A binder for this site on the Asgard group Roadblock/LAMTOR2 domain-containing protein must cover a helical surface of small, largely nonpolar side chains while satisfying acidic residues at one end and an arginine at the other. All structures and binding effects here are model predictions, and experiments might show otherwise.

Target: MSSRVEQIHEILTKLKAGHDGVEGCLLVTAQGLPIDSAFDSGADEDLISAMTAAISSVSERVTKELGKGKINNISILGDNGYIILLDVASRAVLTVLAKTEANLGLILLLSRKSCAQLSELI

Starting 84-residue minibinder: NPTVDATRGSVETVRSLVAGARTLDELDGTLVAVVALFAQLQDAEKQARDEGDKEALRQLADLRAQARGLLQETMRKKRAVVAQ

Structure prediction before any mutation:
């Protein structure tokens, strides 16, 4: 039987491997620290975690100020791909990096399934 | 090592910002400073690796651990202000 830590890693690994367009993912605490990740190599998880915290913080203020309610997700499209942030049970954020060519709808669907699984473990 | 010394100074500057921050605006500004600190750490670590400077890498790892603590403290303070 897999430990909770191993189960979290399996979910992240399957998300990364489940679609050619997913380049990696990182699960970050509400405090901005990495819990676990799935990347090929070279990712600075602390920097990504801090950027995730800063983006989430400002975005939450924006949606509150403008009366749009609780954030479901944040999607950023750059020249070289997507950065997607998804809430996990209000205790963590799942950050997903994906290629420009990726089908955003499918990436969001897979990522939301992973969030549901992760919410049972965090 | 001048790069390590500069990075250590940046950690101490951010530490002071975290300690003094009270409002949401100040705490959000501190978050931006923390992001910049991790970017500086990333650049410093690359330089130390390129130079083969293992002592600098060890010192930078310690500074990175301190930066993680500063991020945690910033987020903790922010949640406390929001909860008011």
């Amino acid at each position: 039987m897999s430990s909770r830590v191993e189960q979290i890693h399996e979910i992240l690994t399957k998300l990364k491997a489940g679609h050619d367009g997913v380049e990696g993912c990182l699960l970050v605490t509400a405090q901005g620290l990495p819990i676990d990740s799935a990347f090929d190599s070279g990712a600075d998880e602390d920097l990504i975690s801090a950027m995730t915290a800063a983006i989430s913080s400002v975005s939450e203020r924006v949606t509150k100020e403008l009366g749009k309610g609780k954030i479901n997700n944040i999607s950023i499209l750059g020249d070289n791909g997507y950065i997607i942030l998804l809430d996990v049970a209000s205790r963590a954020v799942l950050t997903v990096l994906a290629k420009t060519e990726a089908n955003l709808g499918l990436i969001l669907l897979l990522s939301r399934k992973s969030c549901a699984q992760l919410s049972e473990l965090i | 090592n001048p790069t390590v010394d500069a990075t250590r100074g940046s950690v101490e500057t951010v530490r002071s910002l975290v300690a003094g921050a009270r409002t949401l605006d100040e705490l959000d500004g501190t978050l931006v400073a923390v992001v910049a600190l991790f970017a500086q750490l990333q650049d410093a670590e690359k330089q130390a690796r390129d130079e083969g400077d293992k002592e600098a890498l060890r010192q930078l790892a310690d500074l990175r651990a301190q930066a993680r603590g500063l991020l945690q403290e910033t987020m903790r303070k922010k949640r406390a202000v929001v909860a008011q």

The binder lays its second and third helices over target Ala50, Ala53 and Ala54. Target Asp44 and Asp46 flank this patch on one side, Ser57 and Arg61 on the other. Each trial mutates the baseline, the best design so far.

## Trial 1: Asp28 and Arg64

Binder Asp28 to Thr is paired with Arg64 to His. Asp28 hydrogen-bonds to target Ser57 and forms a salt bridge with Arg61; Arg64 bridges to target Asp44 and Asp46. It would seem that the pair leaves predicted affinity lower, and the baseline stands. The variant cannot be placed reliably, so lost charge pairing is only a plausible cause.

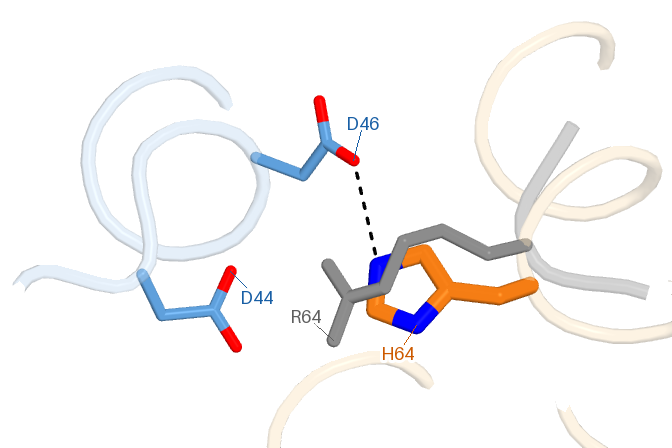
Arg64 to His, with the old side chain gray, the new one orange, and target Asp44 and Asp46 blue. Dashes in these pictures mark polar contacts in a single prediction; the description keeps to bonds found in a majority of the models.

## Trial 2: Asp28

Binder Asp28 to Glu lengthens the acid that engages target Ser57 and Arg61. The bottom line is improved predicted binding, and Glu28 enters the baseline. It keeps these interactions, while binder Leu24 gains contact with target Arg61, and binder Leu31 with target Ala53. Binder Lys78 trades its hydrogen bond to target Ser57 for a salt bridge with Glu60. The extra reach may let the helices settle more closely.

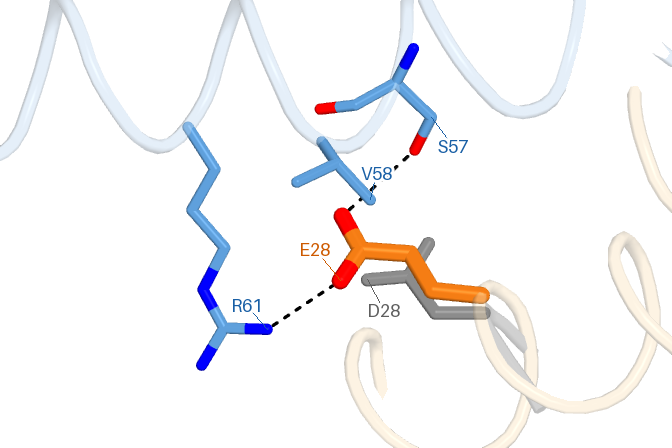
Asp28 to Glu, with target Ser57, Val58 and Arg61.

## Trial 3: Gln72

Consider binder Gln72 to Arg, at a position resting on target Leu33. Relative to the baseline, predicted affinity is neither raised nor lowered, so Gln72 stays. Arginine also meets Leu33, presumably because either side chain can offer methylene groups.

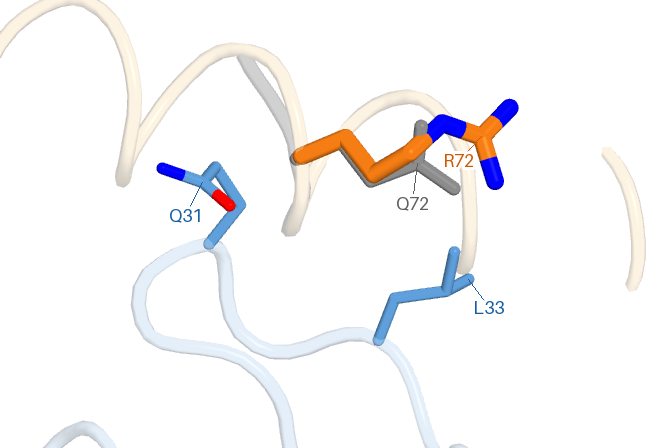
Gln72 to Arg, with target Gln31 and Leu33.

## Trial 4: Leu24 and Met75

Binder Leu24 to Tyr accompanies Met75 to Phe. The leucine contacts target Arg61, the methionine target Gln31 and Ala53. By prediction, the pair probably impairs binding severely, and it is dropped. The rings keep those partners, but binder Leu31 loses target Ala53. Binder Lys78 loses its bridge to target Glu60 and its packing against Ser57, though it regains the hydrogen bond. Bulk at either position may disturb the fit.

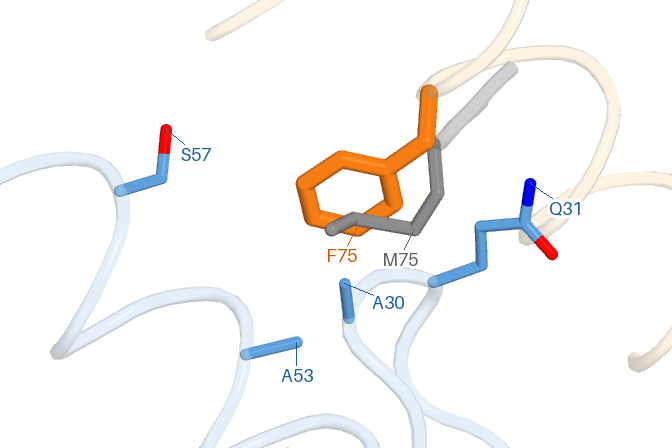
Met75 to Phe, with target Ala30, Gln31, Ala53 and Ser57.

## Trial 5: Leu71

Binder Leu71 lies against target Gly32, Ser49 and Ala50. If Leu71 to Phe is applied, binding is predicted to go up, and Phe71 joins the baseline. The ring keeps those contacts and reaches target Ala53. Such small residues likely leave room for a broad, flat side chain.

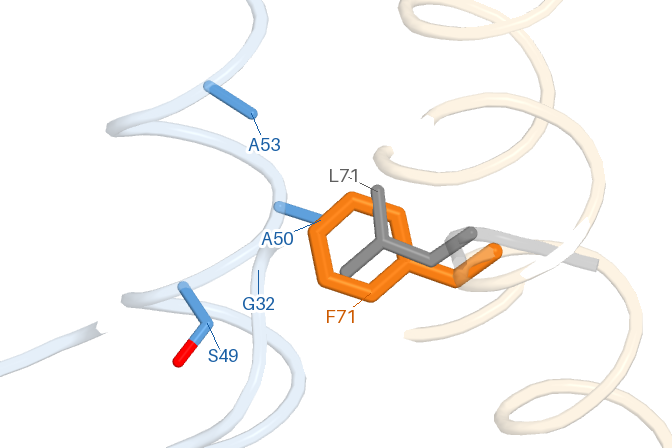
Leu71 to Phe, with target Gly32, Ser49, Ala50 and Ala53.

## Trial 6: Phe38

Binder Phe38 to Met replaces a ring that covers target Asp46, Leu47 and Ala50. It would seem that this leaves computed affinity far lower, so Phe38 stays. No dependable binding geometry emerges, but the result suggests that a flexible hydrophobic chain cannot stand in for the ring.

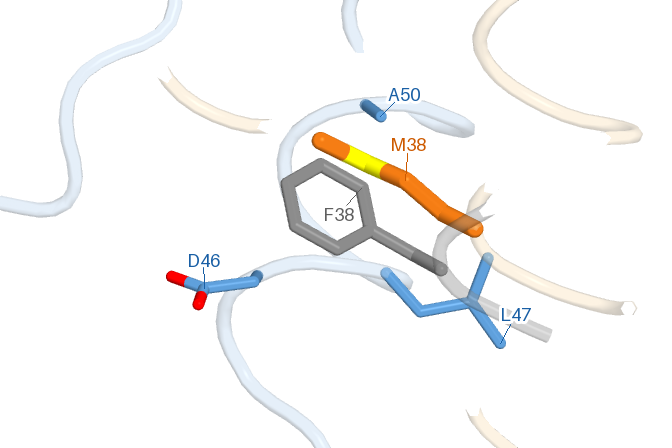
Phe38 to Met, with target Asp46, Leu47 and Ala50.

## Trial 7: Asp25 and Arg79

Binder Asp25 to Gly comes with Arg79 to Asn. Asp25 forms a salt bridge with target Arg61, and Arg79 grazes target Gln31. The net result is improved predicted binding, and both mutations are carried forward. Gly25 only brushes target Arg61, as Asn79 does target Ala30 and Gln31. Binder Glu28 stops packing against Arg61 but keeps its salt bridge. These contacts do not explain the gain, and neither mutation can be credited alone.

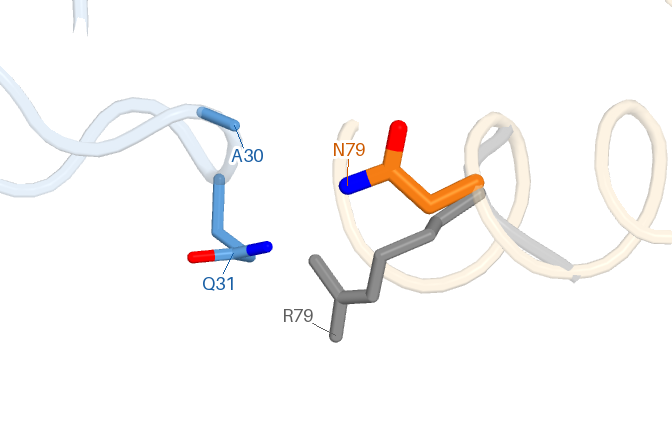
Arg79 to Asn, with target Ala30 and Gln31.

## Trial 8: Asp43

Consider binder Asp43 to Ala, which removes a charge with no persistent target partner. Modelled affinity stays about level with the baseline, which keeps Asp43. Alanine makes no lasting contact either, probably explaining the indifference.

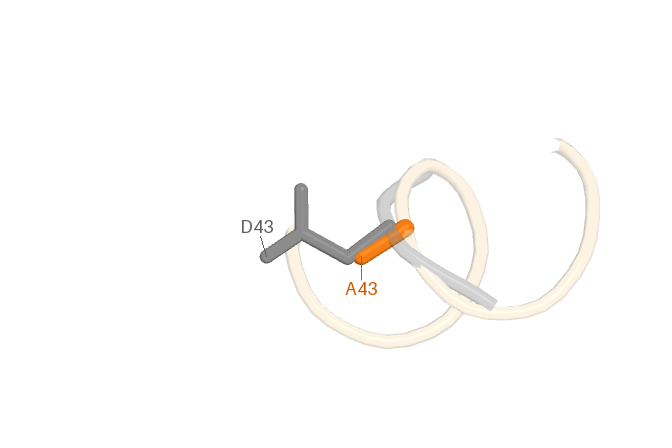
Asp43 to Ala, with no target residue near enough to draw.

## Trial 9: Arg64 and Gln72

Binder Arg64 to His is combined with Gln72 to His. Arg64 pairs with target Asp44 and Asp46, and Gln72 touches target Leu33. The combination probably weakens binding greatly, according to the prediction, and is set aside. His72 still meets Leu33, but His64 offers only a hydrogen bond to Asp46. Histidine is shorter than arginine and mostly neutral, making the lost salt bridges the likelier cause, although His64 is not tested alone.

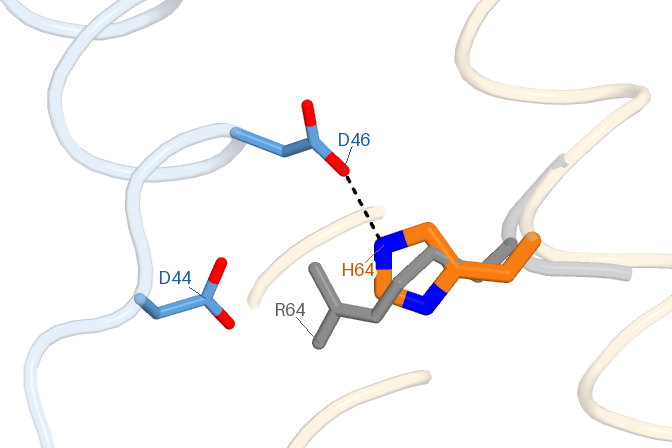
Arg64 to His, with target Asp44 and Asp46.

## Trial 10: Val34

Binder Val34 just skims target Ala50. If Val34 to His is applied, binding is expected to stay flat, and the baseline is unchanged. Histidine's contact with Ala50 is equally faint, suggesting a peripheral position.

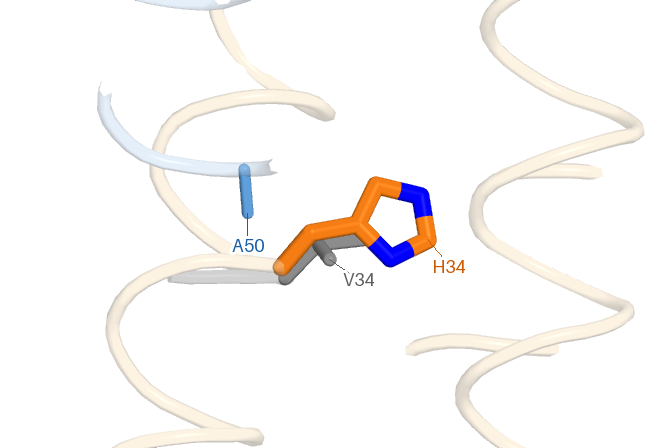
Val34 to His, with target Ala50.

## Trial 11: Ala39

Binder Ala39 to Tyr enlarges a residue that scarcely reaches target Leu47. This appears to leave predicted affinity lower, so Ala39 remains. Tyrosine does press on Leu47, but binder Arg68 no longer packs against target Asp46, nor binder Gln72 against target Leu33. The ring may wedge the third helix away.

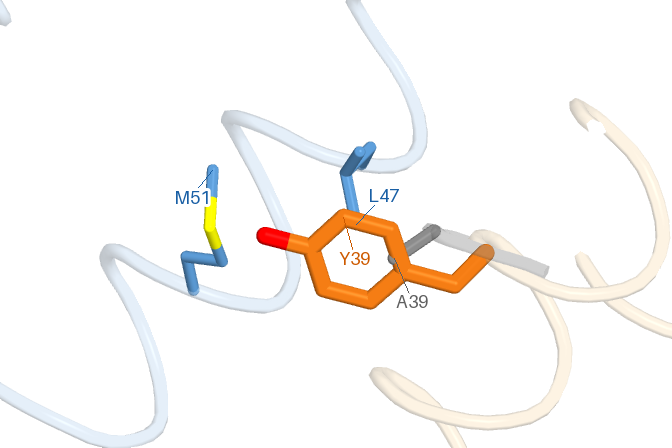
Ala39 to Tyr, with target Leu47 and Met51.

## Trial 12: Phe38

Binder Phe38 to Arg puts a positive charge where the ring meets target Asp46, Leu47 and Ala50. The bottom line is much poorer predicted binding, and the baseline holds. The modelled placement is uncertain, but any attraction to Asp46 apparently fails to repay the loss of nonpolar packing.

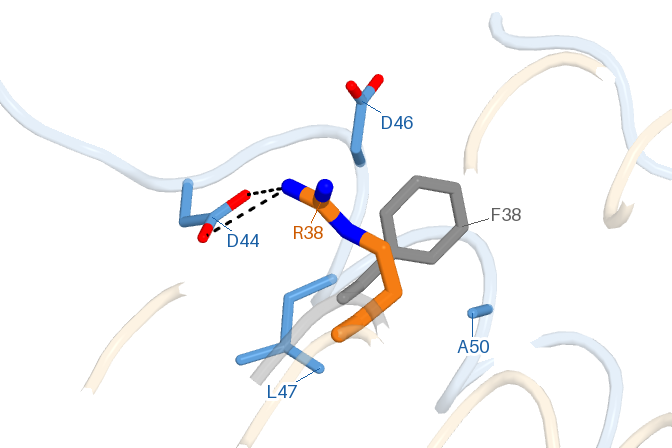
Phe38 to Arg, with target Asp44, Asp46, Leu47 and Ala50.

## Trial 13: Phe38

Consider binder Phe38 to Val, which swaps the ring over target Asp46, Leu47 and Ala50 for a small branched group. Predicted affinity falls far below the baseline, and Phe38 is retained. Valine touches Asp46 and Leu47 but misses Ala50. Packing also lapses between binder Leu24 and target Arg61, and between binder Arg68 and target Asp46. Together, methionine, arginine and valine suggest that this position needs the ring's size and shape as well as its hydrophobicity.

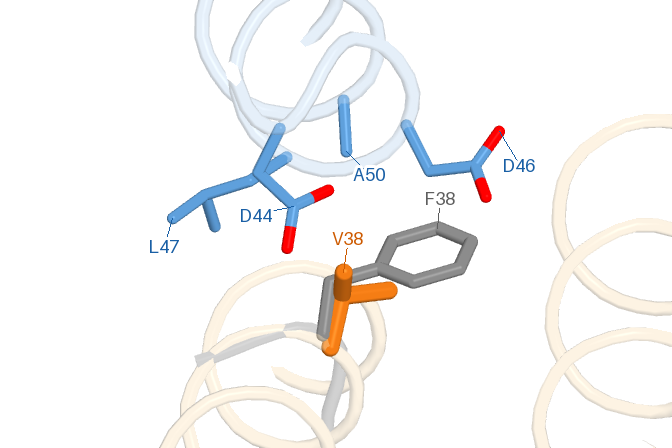
Phe38 to Val, with target Asp44, Asp46, Leu47 and Ala50.

## Trial 14: Glu51

Binder Glu51 to Gln neutralizes a residue that lacks stable contact with the target. It probably makes no difference to binding, as modelled, and is not kept. Glutamine also finds no regular partner, so the position likely lies outside the interface.

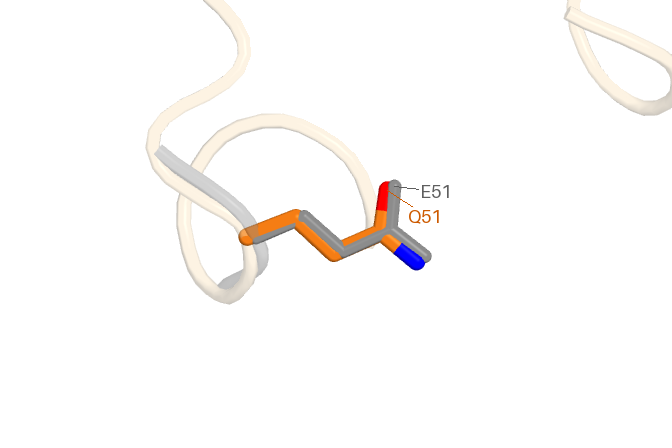
Glu51 to Gln, with no target residue near enough to draw.

## Trial 15: Glu28 and Leu31

Binder Glu28 to Leu is paired with Leu31 to Tyr. Glu28 lies against target Ser57 and Val58, hydrogen-bonding to Ser57 and bridging to Arg61; Leu31 covers target Ala53 and Ala54. If both mutations are applied, binding is predicted to go down sharply, so neither is adopted. Leu28 keeps the packing but loses the polar interactions, while Tyr31 extends to target Ser57. Lost charge pairing, crowding by tyrosine, or both may outweigh new contacts from binder Met75 and Lys78.

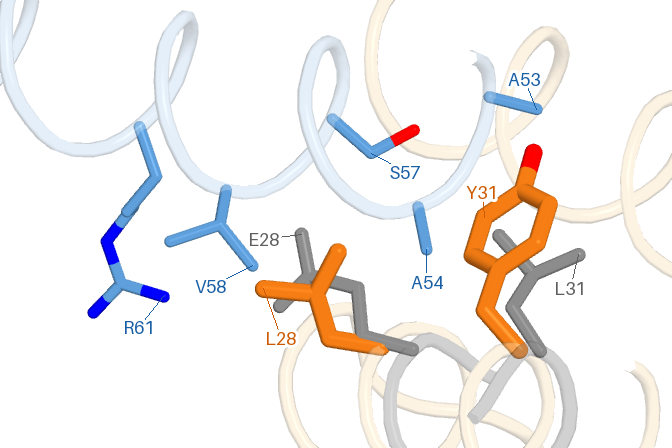
Leu31 to Tyr and Glu28 to Leu, with target Ala53, Ala54, Ser57, Val58 and Arg61.

## Trial 16: Lys78

Binder Lys78 to Tyr replaces a flexible, charged chain resting on target Ser57. It would seem that this leaves predicted affinity lower, and Lys78 stays. Tyrosine still touches Ser57, but binder Glu28 loses its hydrogen bond there, and binder Leu24 parts from target Arg61. The ring may crowd this polar cluster.

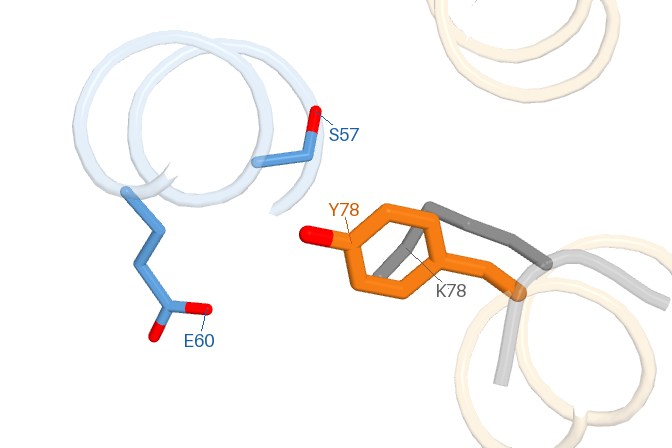
Lys78 to Tyr, with target Ser57 and Glu60.

## What the target wants

The best design carries Asp25 to Gly, Asp28 to Glu, Leu71 to Phe and Arg79 to Asn. It is predicted to bind far better than the start, with a confidently modelled interface.

Final design: NPTVDATRGSVETVRSLVAGARTLGELEGTLVAVVALFAQLQDAEKQARDEGDKEALRQLADLRAQARGLFQETMRKKNAVVAQ

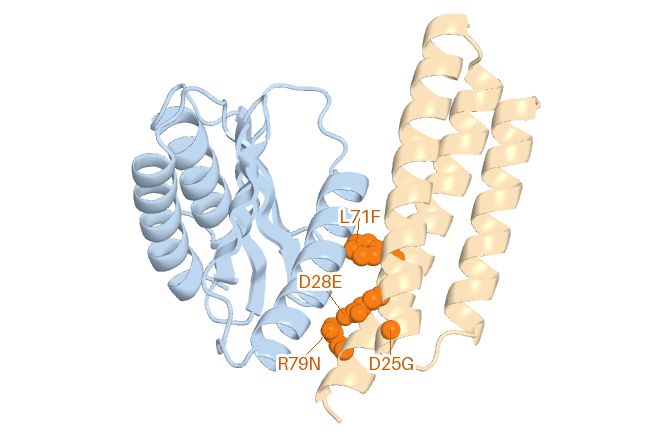
The final complex, with the target pale blue, the binder pale orange and side chains that differ from the start as orange spheres.

The predictions favor a nonpolar center flanked by complementary charges. In the center, they prefer phenylalanine at binder positions 38 and 71, around target Ala50, with further packing from binder Leu31, Val35 and Met75. At one end, glutamate at binder position 28 suits target Ser57 and Arg61 better than aspartate does. At the other, binder Arg64 pairs with target Asp44 and Asp46, and binder Arg68 with Asp46. Binder Gly25 and Asn79 are favored together for unclear reasons, while positions 34, 43, 51 and 72 tolerate the single mutations tried.

The predictions argue against replacing binder Phe38 or placing tyrosine at 39 or 78. On evidence from paired mutations only, they also disfavor removing the charges at 28 and 64 or adding rings at 24, 31 and 75. Extra bulk appears to help where small target residues leave room and neighboring contacts survive.